Client: The target is a DUF3168 domain-containing protein from an Alphaproteobacteria bacterium, and the binder is a 64-residue minibinder. How does the starting design sit?

Target: MITLGLRAGYGPAGRTYDLEEAVRTAHRWMTERAARGEPLLSGMFTPGEVVFADPEDRAASHRERVAIFTSEVLPQYAGDLDGRTVRELLDELAGEMGRALEQEEIHIAYGDRIWTLTAKLQLDR

Starting design: QRDFDYERIDIDELLDMPDDDFDAFMAARYASRRARNGGSRRRFAAFLWQEVRLLRERRRRRRR

Predicted structure:
Amino acid sequence: MITLGLRAGYGPAGRTYDLEEAVRTAHRWMTERAARGEPLLSGMFTPGEVVFADPEDRAASHRERVAIFTSEVLPQYAGDLDGRTVRELLDELAGEMGRALEQEEIHIAYGDRIWTLTAKLQLDR
Amino acid sequence: QRDFDYERIDIDELLDMPDDDFDAFMAARYASRRARNGGSRRRFAAFLWQEVRLLRERRRRRRR
Repeated sequence: MITLGLRAGYGPAGRTYDLEEAVRTAHRWMTERAARGEPLLSGMFTPGEVVFADPEDRAASHRERVAIFTSEVLPQYAGDLDGRTVRELLDELAGEMGRALEQEEIHIAYGDRIWTLTAKLQLDR
Repeated sequence: QRDFDYERIDIDELLDMPDDDFDAFMAARYASRRARNGGSRRRFAAFLWQEVRLLRERRRRRRR
């Protein structure tokens, strides 16, 4: 499962992306890999909302729209993909969507593993 | 579209990280993102890091 925000925040004028932008990015990624005969993932996109309170702001709850990608990696559909290959594919797809939607943090879950892709720290650009 | 270079961080690595290292990790990311984002703090990433902090505290209590 891959979860990423739909709002890219560069100040008050930050951009808001549609779920469709994530879908288009994933579809292109899958199409290009299929054309090269490379392993790929298939799945379903669901809109979601993260609701949370931030103690630093003293505000009540806050809401952020997210895109959720869920892949059914079943042995009869995936063939001989092992867990390492699935994690690598999840990272590649998540990275493609994160770059396209300008997301610095992406949440990934597979099996009993949970990890985050985080943009490496950069000098001011 | 952005040209981000990503690194993978397992949640277990964050949960097992010593307090000083975790605080430094959080401070660097928070300061860098704040500088670029014009002070915005309401990000999916902020929620994730808050949840990790809570899980670390819960694990300390269980290990007693």

Consultant: Binder residues 5 to 11 pair backbone to backbone with the target stretch from I114 to K120, and binder Y6 lies between that strand and a target helix. Binder R33 and R36 form salt bridges at target E104 and E105, while binder F44 and F47 cover a patch around target V50. All structures and outcomes here are a model's predictions, plausible but untested by experiment.

Client: The first round is R2E+A28L+R29K. Binder R2 touches target R99 and E102, A28 grazes target L121, and R29 hydrogen-bonds to target T118. What happens?

Consultant: Computed binding holds about level, so the starting design stays. E2 keeps the backbone bond to target R99 despite the like charge of E102, K29 still bonds to T118, and L28 finds no lasting partner. Preserving those bonds may explain the tolerance.

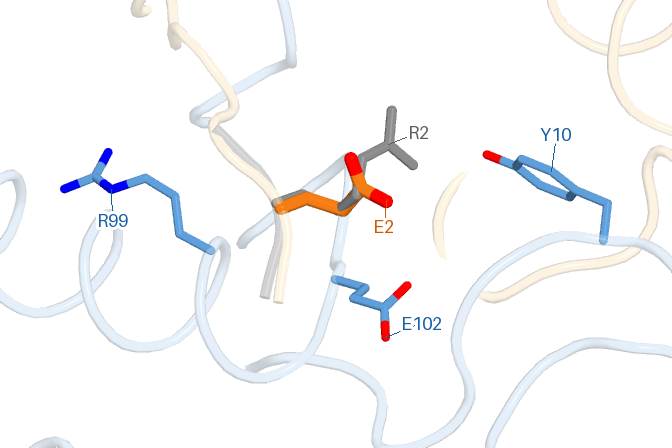
R2E near target Y10, R99 and E102, with the old side chain gray, the new one orange and target residues blue. Here and below, any dashes link polar atoms that lie close in one sampled model; the discussion ignores those that don't recur across predictions.

Client: And D5Y+E7D+R42D? Binder D5 makes a salt bridge with target K120, E7 touches target T118 and K120, and R42 has no regular partner.

Consultant: Computed binding goes down. The salt bridge passes to binder D7 and the strand pairing survives, but binder Q1 and R2 lose their contacts. That loosened end may be the cost.

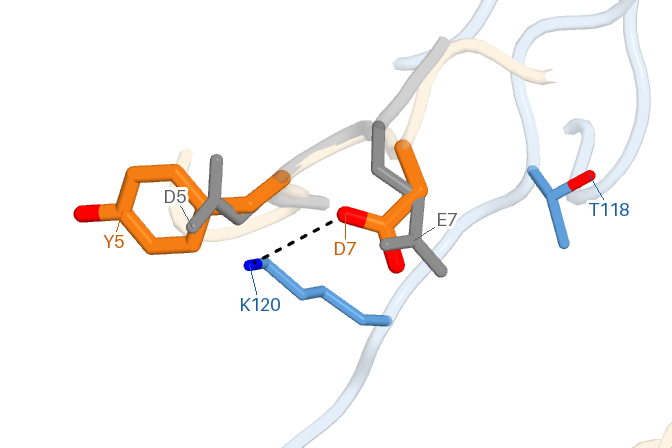
E7D and D5Y beside target T118 and K120.

Client: What about I11S+Y30R+F44R? Binder I11 pairs with target I114, Y30 skims target E56, and F44 rests against target V50, V66 and H107.

Consultant: Down goes computed binding, and the model cannot place the binder reliably. Putting polar side chains at hydrophobic contacts is a plausible cause, though no dependable structure supports it.

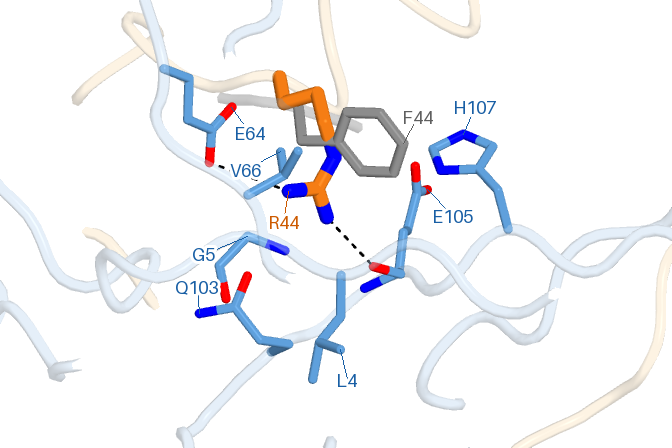
F44R with target E64, V66 and H107.

Client: Next is R2K+F4V+G38L. Binder R2 bonds to the backbone of target R99, F4 lies across target R99, E102 to E104 and A119, and G38 is free of steady contacts.

Consultant: This lowers computed binding. V4 keeps only target A119 and a backbone bond to R99, which K2 now hardly reaches. Valine is probably too small to cover the loop as the ring does.

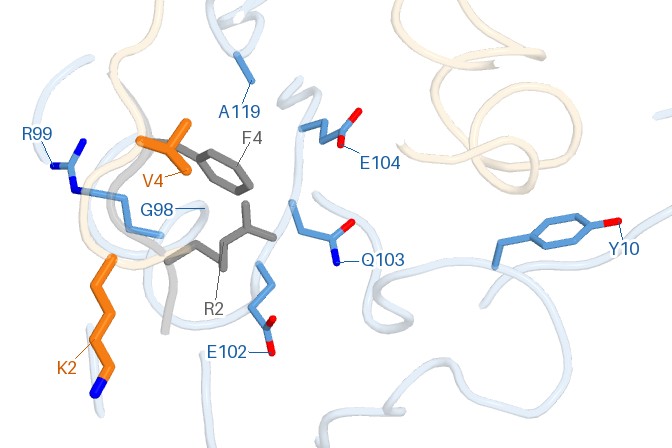
F4V and R2K near target R99, E102 and A119.

Client: How does R36S+F44H+W49K fare? Binder R36 bridges to target E104, F44 covers the target V50 patch, and W49 leans on target E105.

Consultant: Computed binding falls. H44 hydrogen-bonds to target E64 and H107, but S36 loses the salt bridge and K49 disengages. Either loss could contribute.

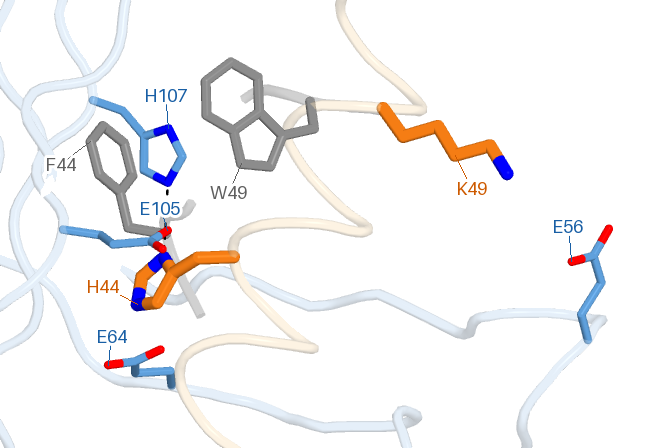
F44H and W49K near target E64, E105 and H107, with the old binder laid onto the new pose.

Client: Consider Y6N+I9L+R43K. Binder Y6 nestles against target I106 and L117 and bonds to the backbone of G98, R99 and Q103. Binder I9 pairs with target T116, and R43 brushes target F52 and E64.

Consultant: Computed binding drops, with no trustworthy arrangement of the complex. Asparagine probably cannot both fill the tyrosine's space and reach those backbone groups, though the other replacements may matter.

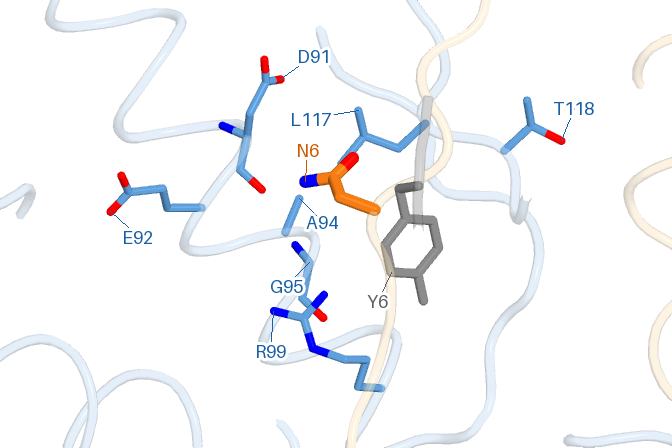
Y6N near target G95, R99 and L117, with the variant laid onto the earlier pose.

Client: And Q1L+N37V+L48A? Binder Q1 touches target A100, N37 just reaches target Y10, and L48 sits against target H107.

Consultant: Computed binding goes down sharply, and the binder's placement is uncertain. Alanine may leave a gap at position 48, but these modest contacts don't explain so large a fall.

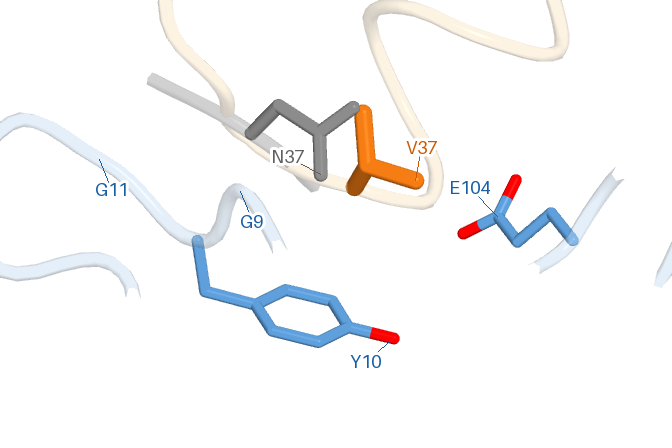
N37V near target G9, Y10 and E104, with the variant laid onto the earlier pose.

Client: What of I11L+G38A+F44M? Binder I11 lies against target I114, G38 has no partner, and F44 meets target V50, V66 and H107.

Consultant: There is little change in computed binding, and the starting design remains the best design so far. L11 and M44 keep those contacts, suggesting that these hydrophobic side chains can stand in for the originals.

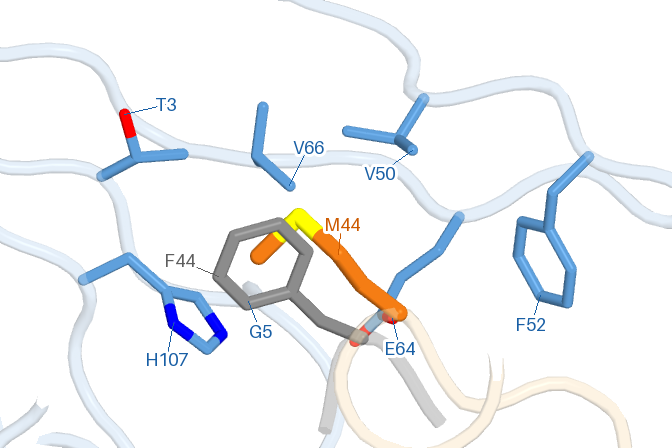
F44M among target V50, V66 and H107.

Client: Then R42Y+R43V+F44H. Binder R42 is unengaged, R43 lightly touches target F52 and E64, and F44 occupies the same patch.

Consultant: Computed binding is about the same, so nothing carries forward. Y42 meets target Y10, V43 meets target F52 and E64, and H44 leaves the hydrophobic patch for target E105. The new contacts may offset a loss, or phenylalanine may be dispensable here.

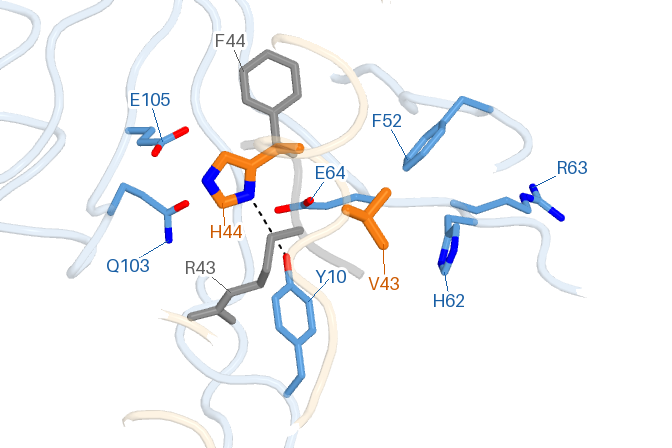
F44H and R43V with target F52, E64 and E105.

Client: How about S32D+R42P+A45F? Binder S32 grazes target L121, R42 holds nothing steadily, and A45 touches target E105.

Consultant: Computed binding goes up greatly, making this the best design so far, and all three replacements carry forward. D32 rests on target L121 and bonds to the backbone of Q122, P42 lies against target Y10, and F45 makes only glancing contact. Binder R33 gains a bond to the backbone of target A119. Proline may stiffen the loop while aspartate secures the second helix, but their shares cannot be separated.

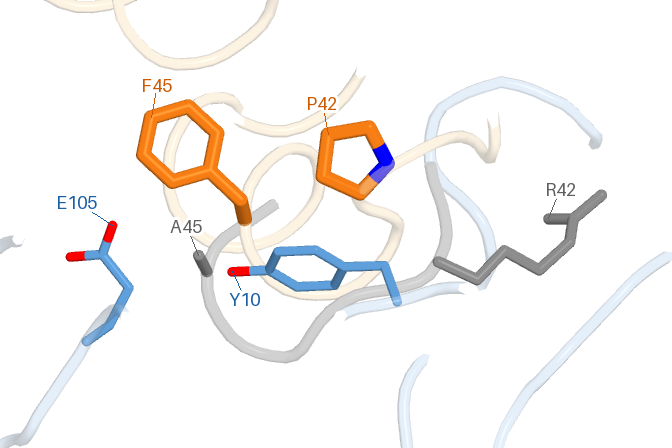
R42P and A45F near target Y10 and E105, with the old binder laid onto the new pose.

Client: From that design, what does R2I+D10Q+L48D do? Binder R2 now bridges to target E102, D10 bridges to target R87 and R113, and L48 skims target H107.

Consultant: It sends computed binding far down. I2 and Q10 stay in contact but lose their salt bridges, while D48 hydrogen-bonds to target H107. The lost charge pairs, or the cost of partly burying aspartate, could be responsible.

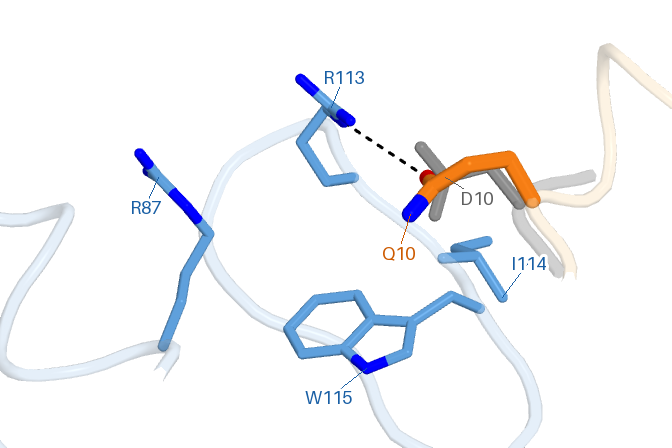
D10Q beside target R87, R113 and W115.

Client: And I11M+D32Y+R33L? Binder I11 pairs with target I114, and D32 holds target L121 and Q122. Binder R33 bridges to target E105 and bonds to T118 and A119.

Consultant: Computed binding falls steeply. M11 keeps its contacts, but Y32 loses the bond to target Q122, and L33 lies against target E104 and E105 with no polar bonds. This acidic patch probably suits arginine much better than leucine.

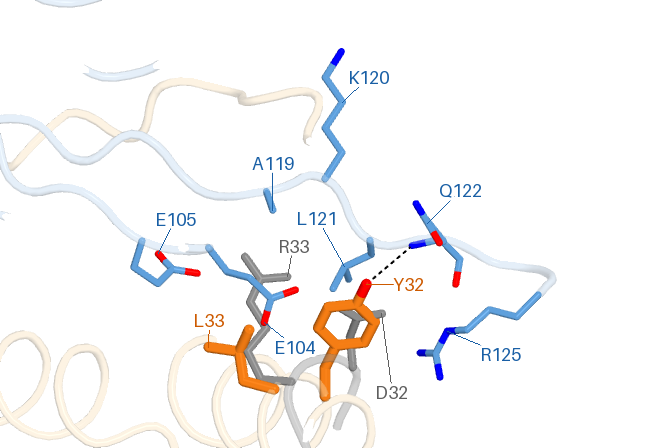
R33L and D32Y with target E104, E105, L121 and Q122.

Client: Next comes E7Y+R36H+R43H. Binder E7 touches target T118 and K120, R36 engages target E104, K120 and Q122, and R43 meets target F52 and H62.

Consultant: The result is lower computed binding. Y7 keeps the strand pairing and H43 reaches target Y10, but H36 loses its partners. Histidine, shorter and mostly neutral, probably cannot replace arginine there.

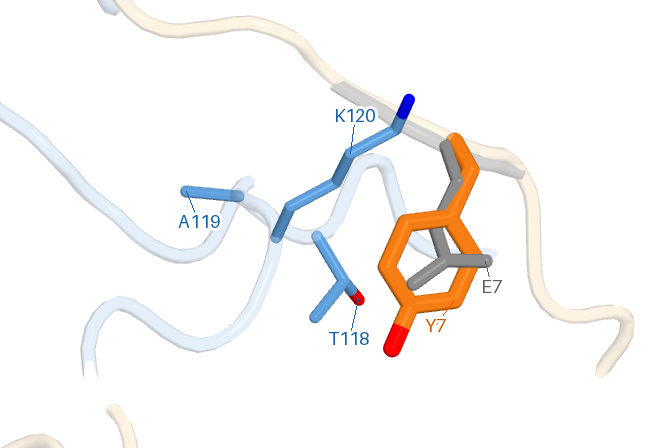
E7Y alongside target T118, A119 and K120.

Client: What follows from D5N+R41K+F45Y? Binder D5 bridges to target K120, R41 bridges to target D54 and E56, and F45 brushes target Y10 and E105.

Consultant: Computed binding declines. N5 keeps its backbone bond without the salt bridge, K41 loses its bridges despite staying positive, and Y45 has no stable contact. Weaker charge pairing is the likely reason.

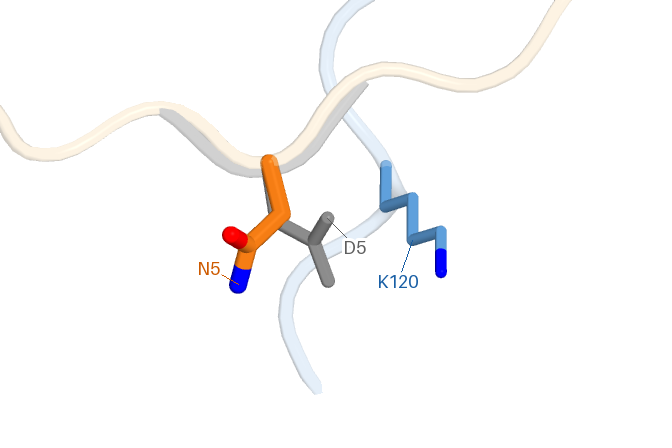
D5N beside target K120.

Client: And F4Y+I9V+N37H? Binder F4 covers target E102 to E104 and A119, I9 pairs with target T116, and N37 touches target G9 and Y10.

Consultant: Computed binding goes up, and these replacements join the best design so far. Y4 and V9 keep the same contacts. H37 trades a bond to the backbone of target Y10 for one to E104, which also gains a salt bridge from binder R33. A fuller network around that glutamate may explain the rise, though no replacement is isolated.

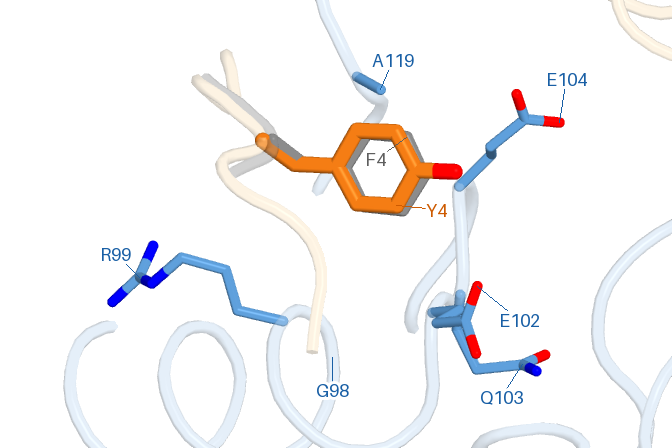
F4Y against target E102, Q103, E104 and A119.

Client: What about P42G+F44L+F47V? Binder P42 rests on target Y10, F44 on target V50 and F52, and F47 on target F52.

Consultant: A large drop in computed binding follows. G42 scarcely reaches target Y10, and L44 shifts to target L4 and E64, although V47 touches target V50 and F52. A floppier loop and the removal of both rings may each contribute.

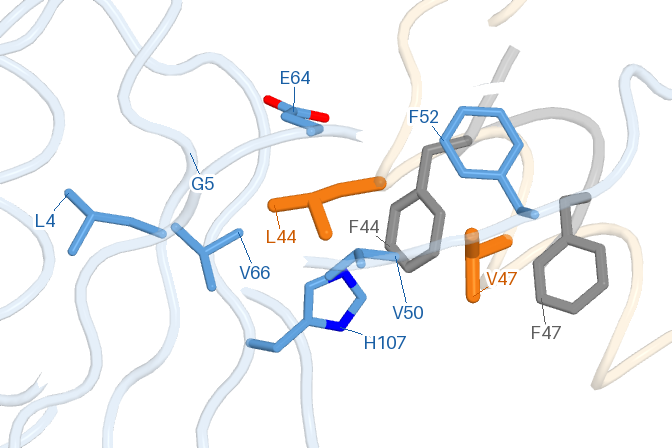
F44L and F47V near target L4, V50, F52 and E64.

Client: And Y6L+V9M+R41V? Binder Y6 sits between the target's helix and strand, V9 pairs with target T116, and R41 bridges to target E56.

Consultant: Computed binding goes down a long way, and the model settles on no reliable placement. Leucine lacks tyrosine's ring and hydroxyl, and valine cannot form a salt bridge, so both are plausible causes.

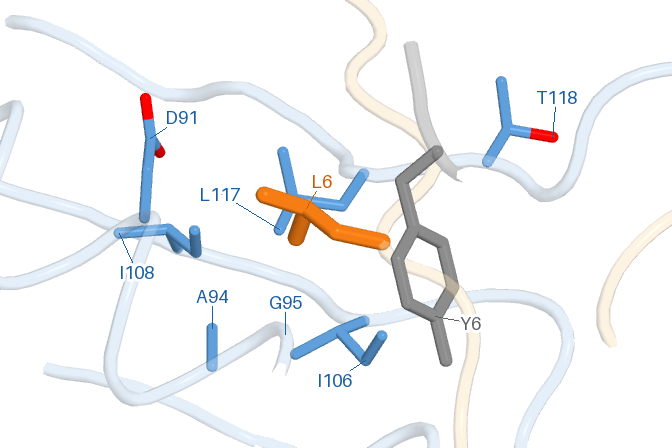
Y6L near target G95, I106 and L117, with the variant laid onto the earlier pose.

Client: Which design is best overall?

Consultant: The one combining S32D+R42P+A45F with F4Y+I9V+N37H. Its computed binding is far above the start's, and its interface is predicted with confidence.

Final design: QRDYDYERVDIDELLDMPDDDFDAFMAARYADRRARHGGSRPRFFAFLWQEVRLLRERRRRRRR

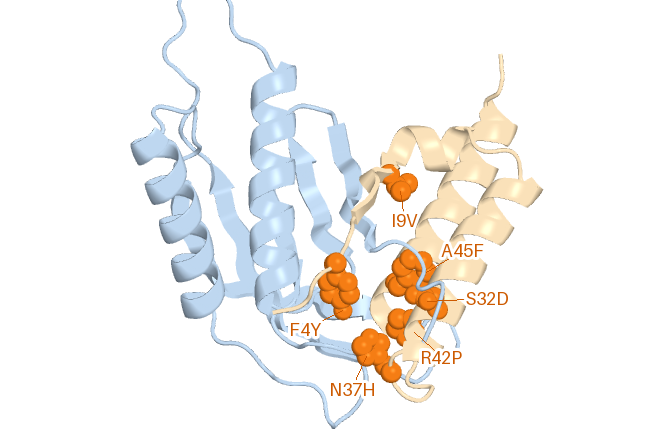
The whole final complex, with the target pale blue, the binder pale orange and side chains that differ from the start as orange spheres.

Client: So what does this target want from a binder?

Consultant: Since replacements come in groups, each preference is an inference. The predictions favor a strand paired along target I114 to K120, with tyrosine at binder position 6, an aromatic ring at 4 and a hydrophobic side chain at 11. Acidic residues at binder 5 and 10 complement target K120 and R113, while arginines at 33, 36 and 41 face target E104, E105 and E56.

They also favor binder D32 beside target L121 and Q122, binder H37 and P42 around target Y10, and bulky hydrophobic residues at binder 44 and 47 over target V50 and F52. Position 44 has some latitude, as designs with methionine or histidine there can hold level. The changes to avoid are shrinking binder Y6, removing those salt bridges, putting alanine or aspartate at 48, and loosening the loop at 42 while trimming both nearby rings at 44 and 47.